# Substitutions in a nanobody against hypoxanthine phosphoribosyltransferase

The starting design is a 120-residue nanobody (VHH) that cannot be placed with confidence on its target, a bacterial hypoxanthine phosphoribosyltransferase.

Target sequence: MTGFDFATEVISAEDLASRVAELGAAISEDYRGRDPVFVVVLKGSFPFAADLVRHVDFPAEVDFMLLNRFGEGGRVGIAMDLSVPVFDRDVIIVEDVIDTGLTLKVLLRMMRDRGAASVATVALFDKIRRRIADVAIDYRGFEVGDEYLVGYGLDWKGLYRNLPSVWAFLDHDAFVHDPGILADALWG

Starting design: EVQLVESGGGLVQAGGSLRLSCAASGFTSSDYVGTWYRQAPGKEREWVAAIKNESRIGYADSVKGRFTISRDNSKNTVYLQMNSLKPEDTAVYYCNVGIKTSSGLIGHYWGQGTQVTVSS

Computed backbone of the complex, before any changes:
Amino acid sequence: MTGFDFATEVISAEDLASRVAELGAAISEDYRGRDPVFVVVLKGSFPFAADLVRHVDFPAEVDFMLLNRFGEGGRVGIAMDLSVPVFDRDVIIVEDVIDTGLTLKVLLRMMRDRGAASVATVALFDKIRRRIADVAIDYRGFEVGDEYLVGYGLDWKGLYRNLPSVWAFLDHDAFVHDPGILADALWG
Amino acid sequence: EVQLVESGGGLVQAGGSLRLSCAASGFTSSDYVGTWYRQAPGKEREWVAAIKNESRIGYADSVKGRFTISRDNSKNTVYLQMNSLKPEDTAVYYCNVGIKTSSGLIGHYWGQGTQVTVSS
């Protein structure tokens, strides 16, 4: 199934898997002989990170961070911090979506303030037209438009994170009135 | 088995000093990174300082100039000298040791923590 009048599949599970394998291979080539730690920003990054790190072809450390975002000029709180230090480590931040880049800017500063030896970013989705902050994405999965996206970790009201592919809203009001409308269509 | 034991915590008046120790055992390499964290009640764990060797030392901004991290390789011990203590330094202080293996992986080990209470 590829679409309904309220939502359409925009990235298939096969295309996700292929692109994530390419990203893993690129990171493997660039970091071979180094000692990187993947800093996974939960919750949306979890399927991406799980698939990505299994394409890294050397032993690597994976750690997790959960943030609370505040709408005050990019202010960010930490709900769950890293379990291990990043001091003198090569850090790779794993994100699902970068739009304004404000959260990423805070993360980059935080890793540098903690004494990381280097900090790079891999992002599955880049909403580059939404960018406000002067930040770089070192490994980009897909450049995407402005549509609201769900699936492969991305959610609407906590739903759809477990979809194997990525769907874009065509009728946003339909999801506002019935958050489960796509779930009913796919699993109903 | 690698074990870390923190000591030196206690109750101290604001402006006072304490020296924390993290005694490590169960490994023979001096090639490790020693790190101090702290966690105040109801707060997240906060990175404080790290040392790899005499030329690789880092501090959080909140403690820079007041705290000094050091190590004694003959005793396999990491120290945190805390001067000019403030009530906001009140926390449980945890030691972490990151030991690099021959494969390049880093094994991380944690102590049980030592309480530091700074009264105003």
């Amino acid at each position: 199934m590829t679409g309904f009048d309220f939502a359409t599949e925009v990235i298939s599970a096969e295309d996700l898997a292929s692109r994530v394998a390419e990203l893993g291979a690129a990171i493997s080539e660039d970091y071979r002989g180094r000692d990187p730690v993947f800093v996974v920003v939960l919750k949306g990054s979890f399927p991406f990170a799980a698939d990505l790190v299994r394409h890294v072809d050397f032993p690597a450390e994976v750690d997790f961070m959960l943030l609370n975002r505040f709408g005050e000029g990019g202010r960010v709180g930490i709900a769950m911090d890293l379990s291990v230090p990043v001091f003198d480590r090569d850090v790779i931040i794993v994100e699902d979506v970068i739009d304004t880049g404000l959260t990423l800017k805070v993360l980059l500063r935080m890793m540098r303030d903690r004494g990381a030896a280097s900090v790079a970013t891999v992002a599955l989705f880049d909403k580059i037209r939404r960018r406000i902050a002067d930040v770089a994405i070192d490994y980009r999965g897909f450049e995407v438009g402005d549509e609201y996206l769900v699936g492969y970790g991305l959610d609407w009201k906590g739903l759809y994170r477990n979809l194997p592919s990525v769907w874009a809203f065509l009728d946003h009001d339909a999801f506002v009135h019935d958050p489960g409308i796509l779930a009913d269509a796919l699993w109903g | 088995e690698v074990q870390l034991v923190e000591s030196g915590g206690g109750l101290v008046q604001a402006g006072g000093s304490l020296r924390l120790s993290c005694a490590a055992s169960g490994f023979t390499s001096s090639d490790y990174v020693g790190t101090w964290y702290r966690q105040a009640p109801g707060k997240e764990r906060e990175w404080v300082a790290a040392i790899k060797n005499e030329s690789r030392i880092g501090y959080a901004d909140s403690v820079k100039g007041r705290f000094t991290i050091s190590r004694d390789n003959s005793k396999n011990t990491v120290y945190l000298q805390m001067n000019s203590l403030k009530p906001e330094d009140t926390a449980v202080y945890y030691c972490n040791v990151g030991i690099k293996t021959s494969s390049g992986l880093i094994g991380h080990y944690w102590g049980q923590g030592t309480q530091v209470t700074v009264s105003s």

All structures and outcomes here come from computation, and none has been checked by experiment. Residues are numbered sequentially along each chain, not by an antibody scheme. Every substitution is in the binder, and each candidate is built on the running best and compared with it.

## Gly58Tyr/Ile106His

What follows from placing aromatic rings in both CDR2 and CDR3?

Result: The candidate ranks lower than the starting design. Neither has a reliable pose, so contacts cannot explain the difference.

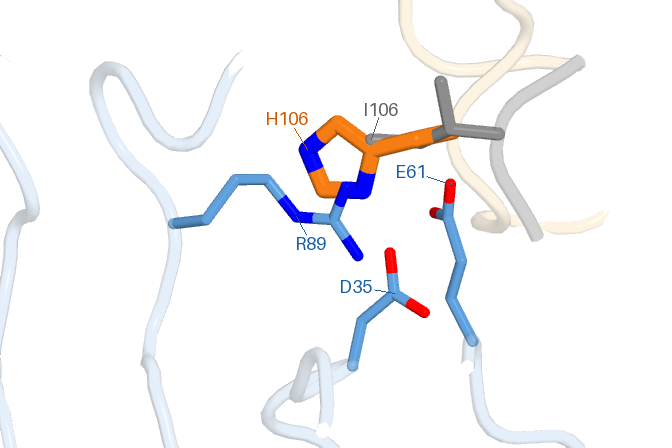
Ile106His near target Asp35, Glu61 and Arg89, with the old side chain gray, the new one orange and target residues blue. The close-ups each come from a single predicted structure, whose polar contacts are dashed; a bond that most other predictions lack is treated as absent in the text.

## Ala50Asp

How does the design fare with a negative charge in place of a CDR2 alanine?

Result: It ranks lower. Aspartate is costly to bury without a partner, but with the placement still uncertain, that is only a possible reason.

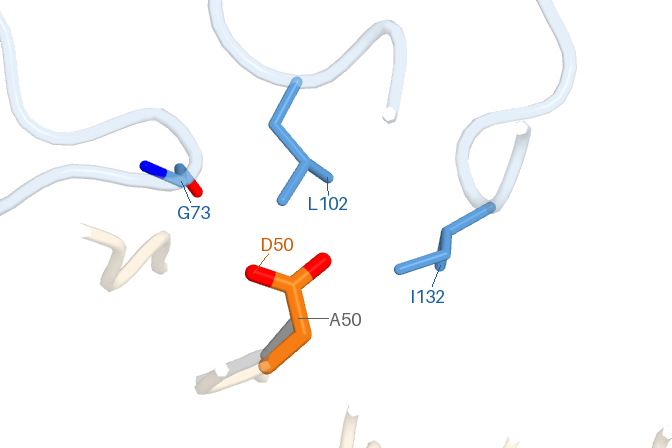
Ala50Asp with target Gly73, Leu102 and Ile132, the old binder laid onto the new pose.

## Lys52Ile/Leu105Val

What if CDR2 gives up a positive charge while a CDR3 side chain shortens?

Result: The pair is predicted to destabilize the complex. No dependable pose shows why, and the starting design remains the running best.

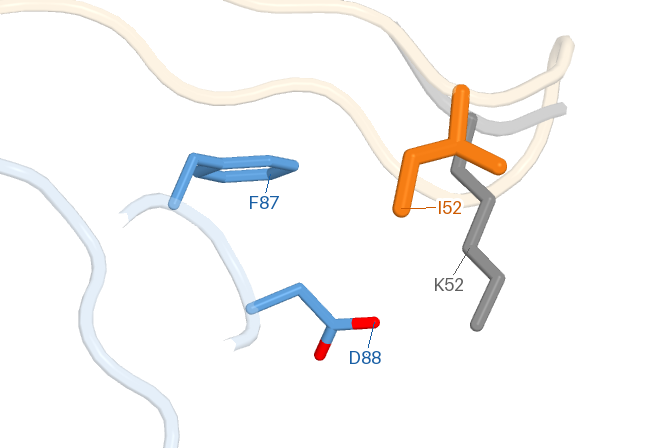
Lys52Ile with target Phe87 and Asp88.

## Gly98Ser

What does a small polar side chain do in place of a CDR3 glycine?

Result: This candidate ranks higher, and Ser98 is carried forward. The binder now has a definable pose, in which Ser98 just grazes target Pro85. So light a contact explains little, though serine may help by limiting the loop's flexibility.

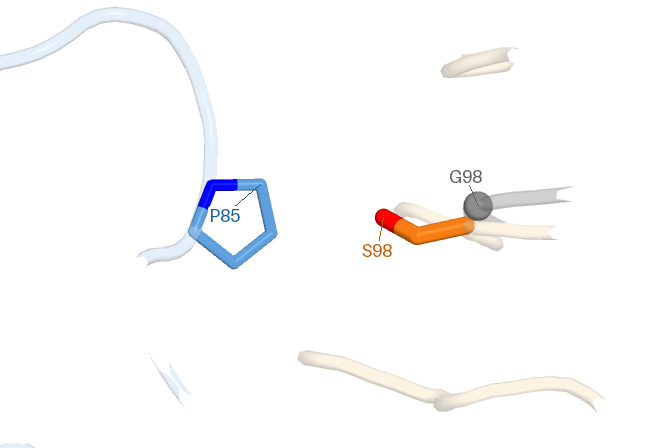
Gly98Ser beside target Pro85.

## Thr35Leu/Ile99Leu

What happens when leucines replace beta-branched residues in CDR1 and CDR3?

Result: The pair is predicted to stabilize the complex greatly, and both leucines join the running best. Binder residue 35 rests against target Pro85 before and after, while residue 99 has no lasting contact in either form. The gain comes although binder Asn96 stops packing against target Pro85, and binder His108 against target Val84. Leucine plausibly suits the nonpolar proline ring better than threonine does, but this candidate cannot separate the two substitutions.

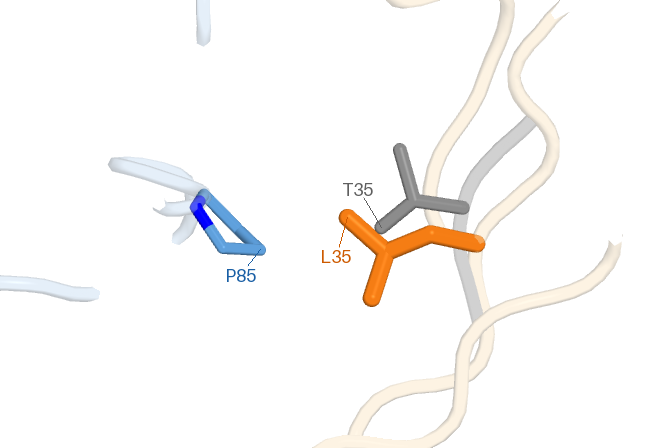
Thr35Leu beside target Pro85.

## Gly58Pro/Gly104Asn

How does the design respond to replacing a glycine in each of CDR2 and CDR3?

Result: It ranks far lower. Gly58 only brushes target Phe87, whereas Pro58 packs against Phe87 and Arg114. Asn104 keeps a faint contact with target Asp35 and adds one with Pro59. Binder Lys52 and Arg56 gain packing, but Arg56 loses its salt bridge to target Asp88. That loss, or reduced backbone freedom, may outweigh the added contact.

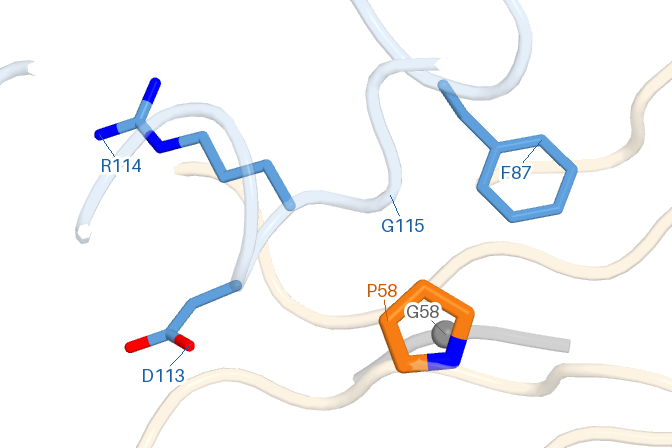
Gly58Pro with target Phe87, Asp113, Arg114 and Gly115.

## Leu35Ile

Does it matter where this CDR1 side chain branches?

Result: Isoleucine ranks lower than leucine. Both isomers lie against target Pro85, so the difference probably comes from shape, with a branch next to the backbone fitting less well.

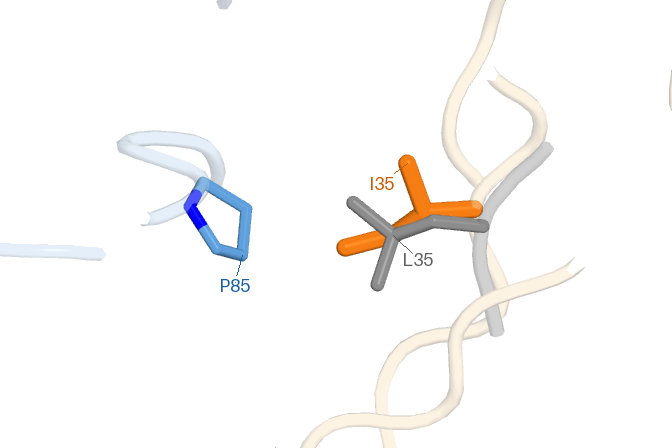
Leu35Ile beside target Pro85.

## Tyr59Ile/Ser98Asp

What comes of removing a CDR2 ring while adding an acid to CDR3?

Result: A large destabilization of the complex is predicted. Ile59 loses the tyrosine's slight contact with target Asp113, and Asp98, like serine, merely skims target Pro85. A charge beside that nonpolar ring may be costly, but these small contact changes do not establish the cause.

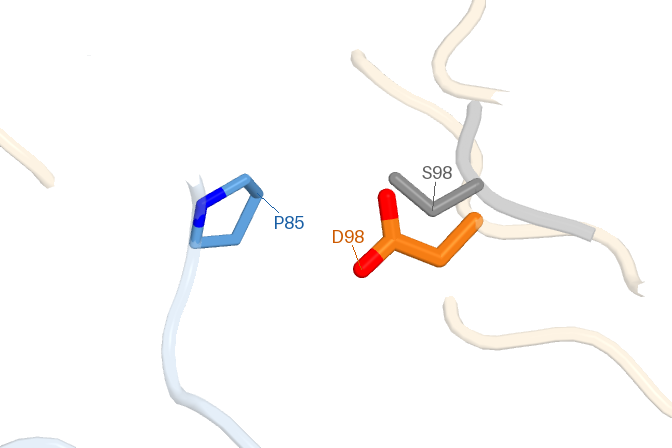
Ser98Asp beside target Pro85.

## Val33Tyr/Ile51Tyr

How do tyrosines compare with aliphatic residues in CDR1 and CDR2?

Result: The candidate ranks lower. Tyr33 keeps valine's packing against target Phe87 and also reaches target Asp88, packing against it and forming a hydrogen bond. Binder Lys52, however, loses its salt bridge to Asp88, and residue 51 loses its light touch on Phe87. The new hydrogen bond may be a poor trade for the charge pair.

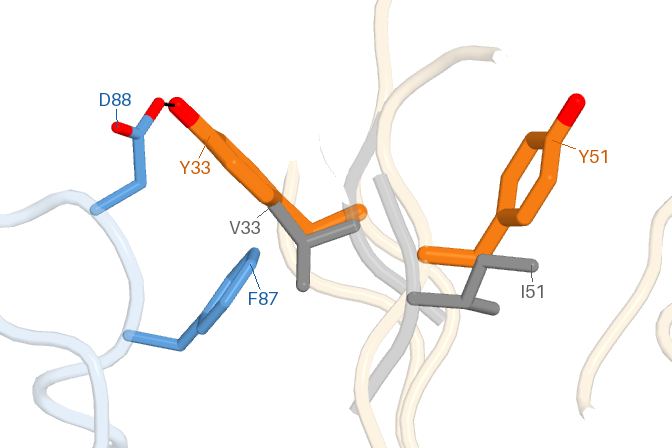
Val33Tyr/Ile51Tyr with target Phe87 and Asp88.

## Leu35Trp/Ile106Thr

What is the effect of a large ring in CDR1 together with a hydroxyl in CDR3?

Result: Together they are predicted to destabilize the complex strongly. Trp35 extends beyond target Pro85 to Phe87, and Thr106 forms hydrogen bonds to target Asp35, which isoleucine only grazes. The pose shifts and new packing appears, but binder Lys100 loses its salt bridge to target Asp35, and binder Trp47 moves from target Arg114 to Pro85. The tryptophan's bulk may be what displaces the binder.

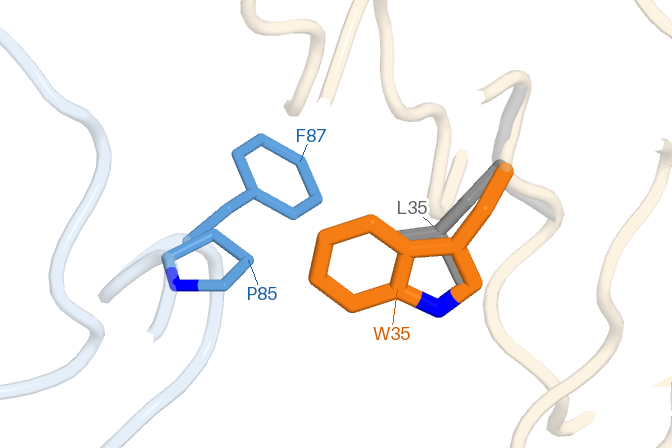
Leu35Trp with target Pro85 and Phe87, the old binder laid onto the new pose.

## Ala50Ile/Gly104Leu

What if small residues in CDR2 and CDR3 become larger and more hydrophobic?

Result: The design ranks far lower and can no longer be placed reliably. In the running best, Ala50 sits against target Phe87 and Gly104 lightly meets target Asp35. Either site may lack room for a larger side chain.

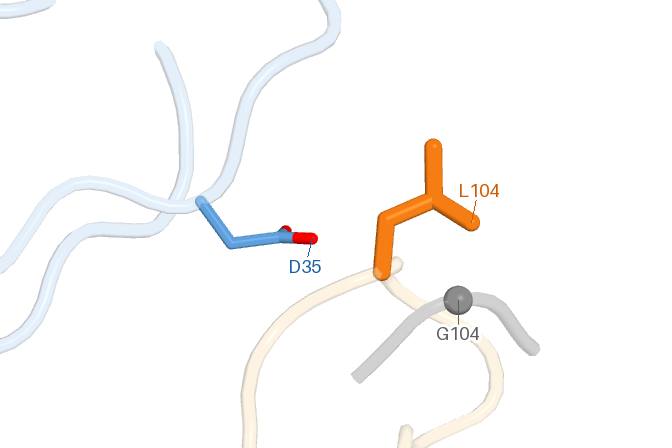
Gly104Leu near target Asp35, the variant laid onto the earlier design's pose.

## Lys52Glu/Asn96Trp

How does a charge reversal in CDR2 combine with a tryptophan in CDR3?

Result: The combination is predicted to destabilize the complex severely, and the pose becomes uncertain. Lys52 forms a salt bridge with target Asp88, which glutamate would be expected to repel. Tryptophan may also crowd target Pro85, which Asn96 scarcely touches.

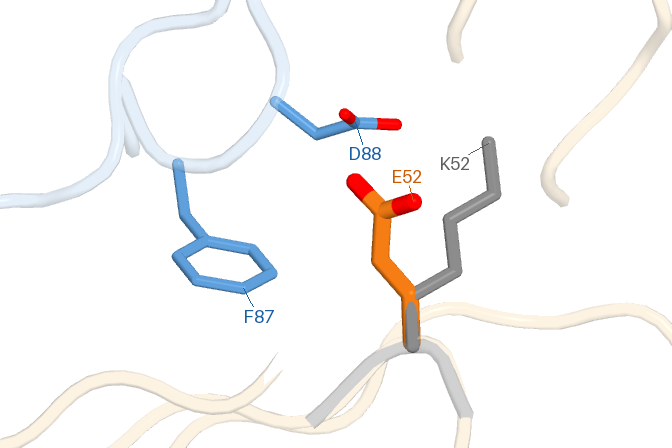
Lys52Glu near target Phe87 and Asp88, the variant laid onto the earlier design's pose.

## Ser29Thr/Gly58Ala

What does one extra methyl group in each of CDR1 and CDR2 do?

Result: The candidate ranks higher and becomes the running best, with both substitutions kept. Ala58 packs against target Phe87, which glycine hardly reaches, while residue 29 makes no persistent contact before or after. Alanine is thus the likelier contributor, though it is not tested alone.

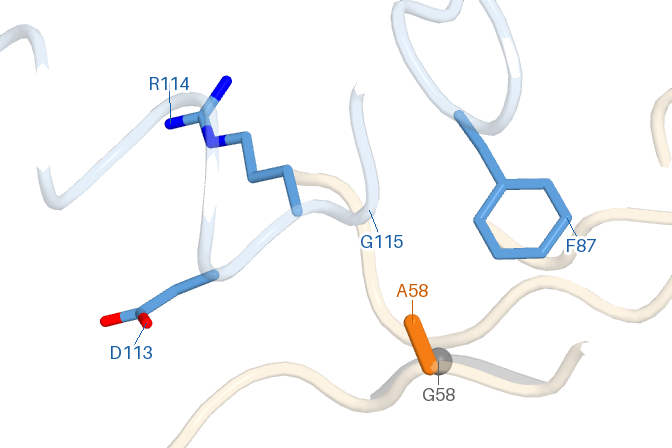
Gly58Ala with target Phe87, Asp113, Arg114 and Gly115.

## Arg56Asn/Ala58Leu

Within CDR2, what happens when an arginine becomes a neutral amide and the alanine grows?

Result: This pair ranks lower. Leu58 reaches target Arg114 as well as Phe87, but binder Trp47 loses its own packing against Arg114. Asn56 still lies against Phe87, yet lacks arginine's salt bridge to target Asp88 and its hydrogen bond to the backbone of target Gly115. The extra hydrophobic surface probably fails to repay those losses.

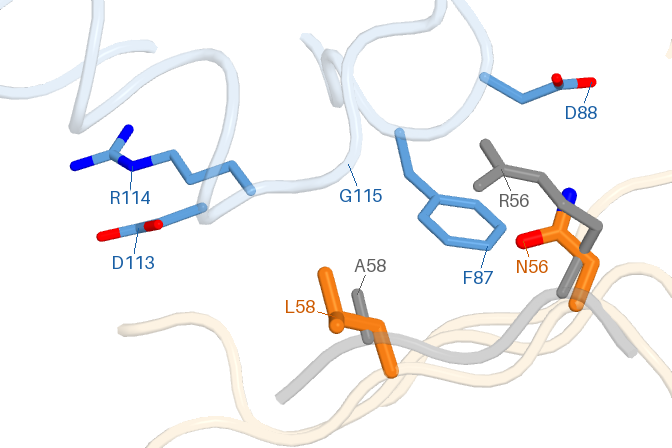
Arg56Asn/Ala58Leu with target Phe87, Asp88, Asp113, Arg114 and Gly115.

## Leu35Phe

How does an aromatic ring at this CDR1 position fare as the only substitution?

Result: Phenylalanine ranks far lower than leucine. It contacts target Phe87 in addition to Pro85, and binder Lys52 gains packing against target Asp88, but the salt bridge from binder Lys100 to target Asp35 disappears. The tryptophan candidate loses the same bridge, suggesting that bulk here disturbs the fit of CDR3.

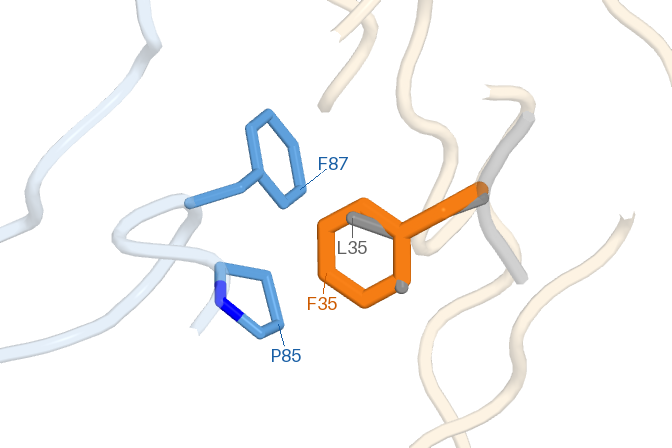
Leu35Phe with target Pro85 and Phe87.

## Tyr59Trp

What follows from enlarging a CDR2 aromatic ring?

Result: The ranking is essentially unchanged, and the running best keeps Tyr59. Either ring makes only glancing contact with target Asp113, as would suit a position at the edge of the interface.

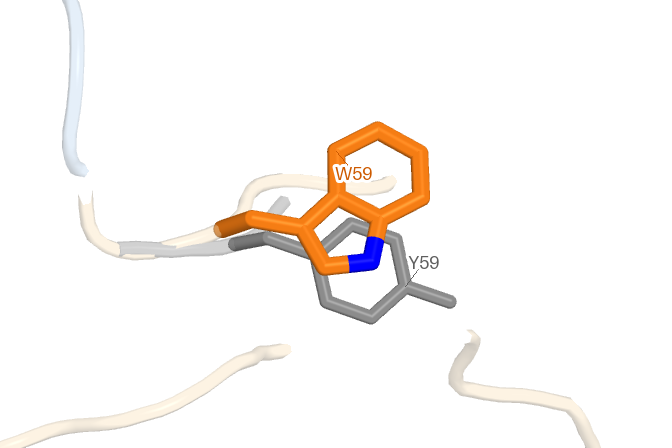
Tyr59Trp, with no target residue close enough to be drawn.

## Leu35Thr/Glu54Pro

What if the original threonine returns to CDR1 while a proline enters CDR2?

Result: The substitutions are predicted to destabilize the complex. Thr35 still meets target Pro85, and residue 54 has no consistent contact either way. Nearby packing rearranges, with binder Tyr37 and Asn96 settling against Pro85 and binder His108 moving from it to target Val84. Binder Arg56 also loses its hydrogen bond to target Gly115. This fits a preference for leucine at binder position 35, although the new proline may share responsibility.

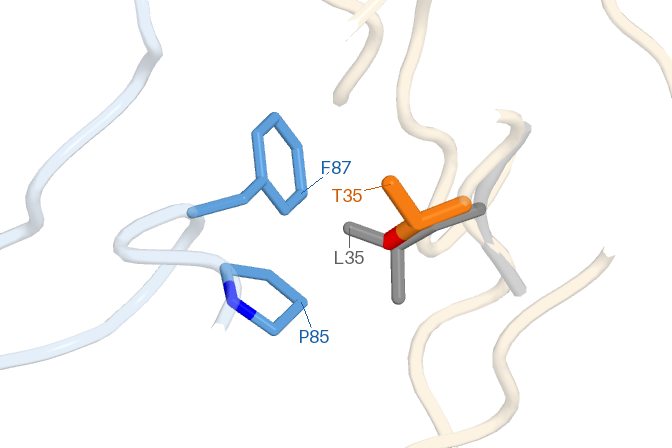
Leu35Thr with target Pro85 and Phe87.

## Ser29Thr/Thr35Leu/Gly58Ala/Gly98Ser/Ile99Leu

The best design overall carries these five substitutions and ranks far higher than the start. Its interface is predicted with moderate confidence.

Final design: EVQLVESGGGLVQAGGSLRLSCAASGFTTSDYVGLWYRQAPGKEREWVAAIKNESRIAYADSVKGRFTISRDNSKNTVYLQMNSLKPEDTAVYYCNVSLKTSSGLIGHYWGQGTQVTVSS

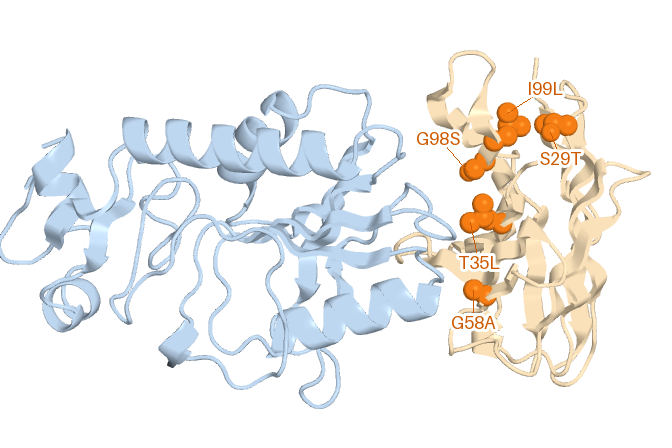
The final complex, with the target pale blue, the binder pale orange and side chains that differ from the start as orange spheres.

## What this target wants from a binder

The predictions favor modestly sized nonpolar side chains around target Pro85 and Phe87. Against Pro85, the clearest preference is for leucine at binder position 35, over both beta-branched and aromatic residues. Phe87 is met by binder Val33, Ala50 and Ala58, and candidates with larger residues there rank lower, though each carries a second substitution. Serine is favored over glycine at binder position 98.

Around this patch, the predictions favor positive side chains facing the target's aspartates: binder Lys52 and Arg56 at target Asp88, and binder Lys100 at target Asp35. The modelled interface also has binder Trp47 against target Arg114, binder Leu105 against target Pro59, binder Ile106 against target Asp35, and binder His108 against target Pro85 and hydrogen-bonded to target Glu61. Binder Asp61 lies near the like-charged target Asp113, a possible weakness that no candidate tests.

The predictions disfavor bulk at the center of the site, and candidates with acids at binder positions 50, 52 or 98 all rank lower, though only the first is tested alone. They also argue against trading a salt bridge for more packing, since every candidate that does so ranks lower.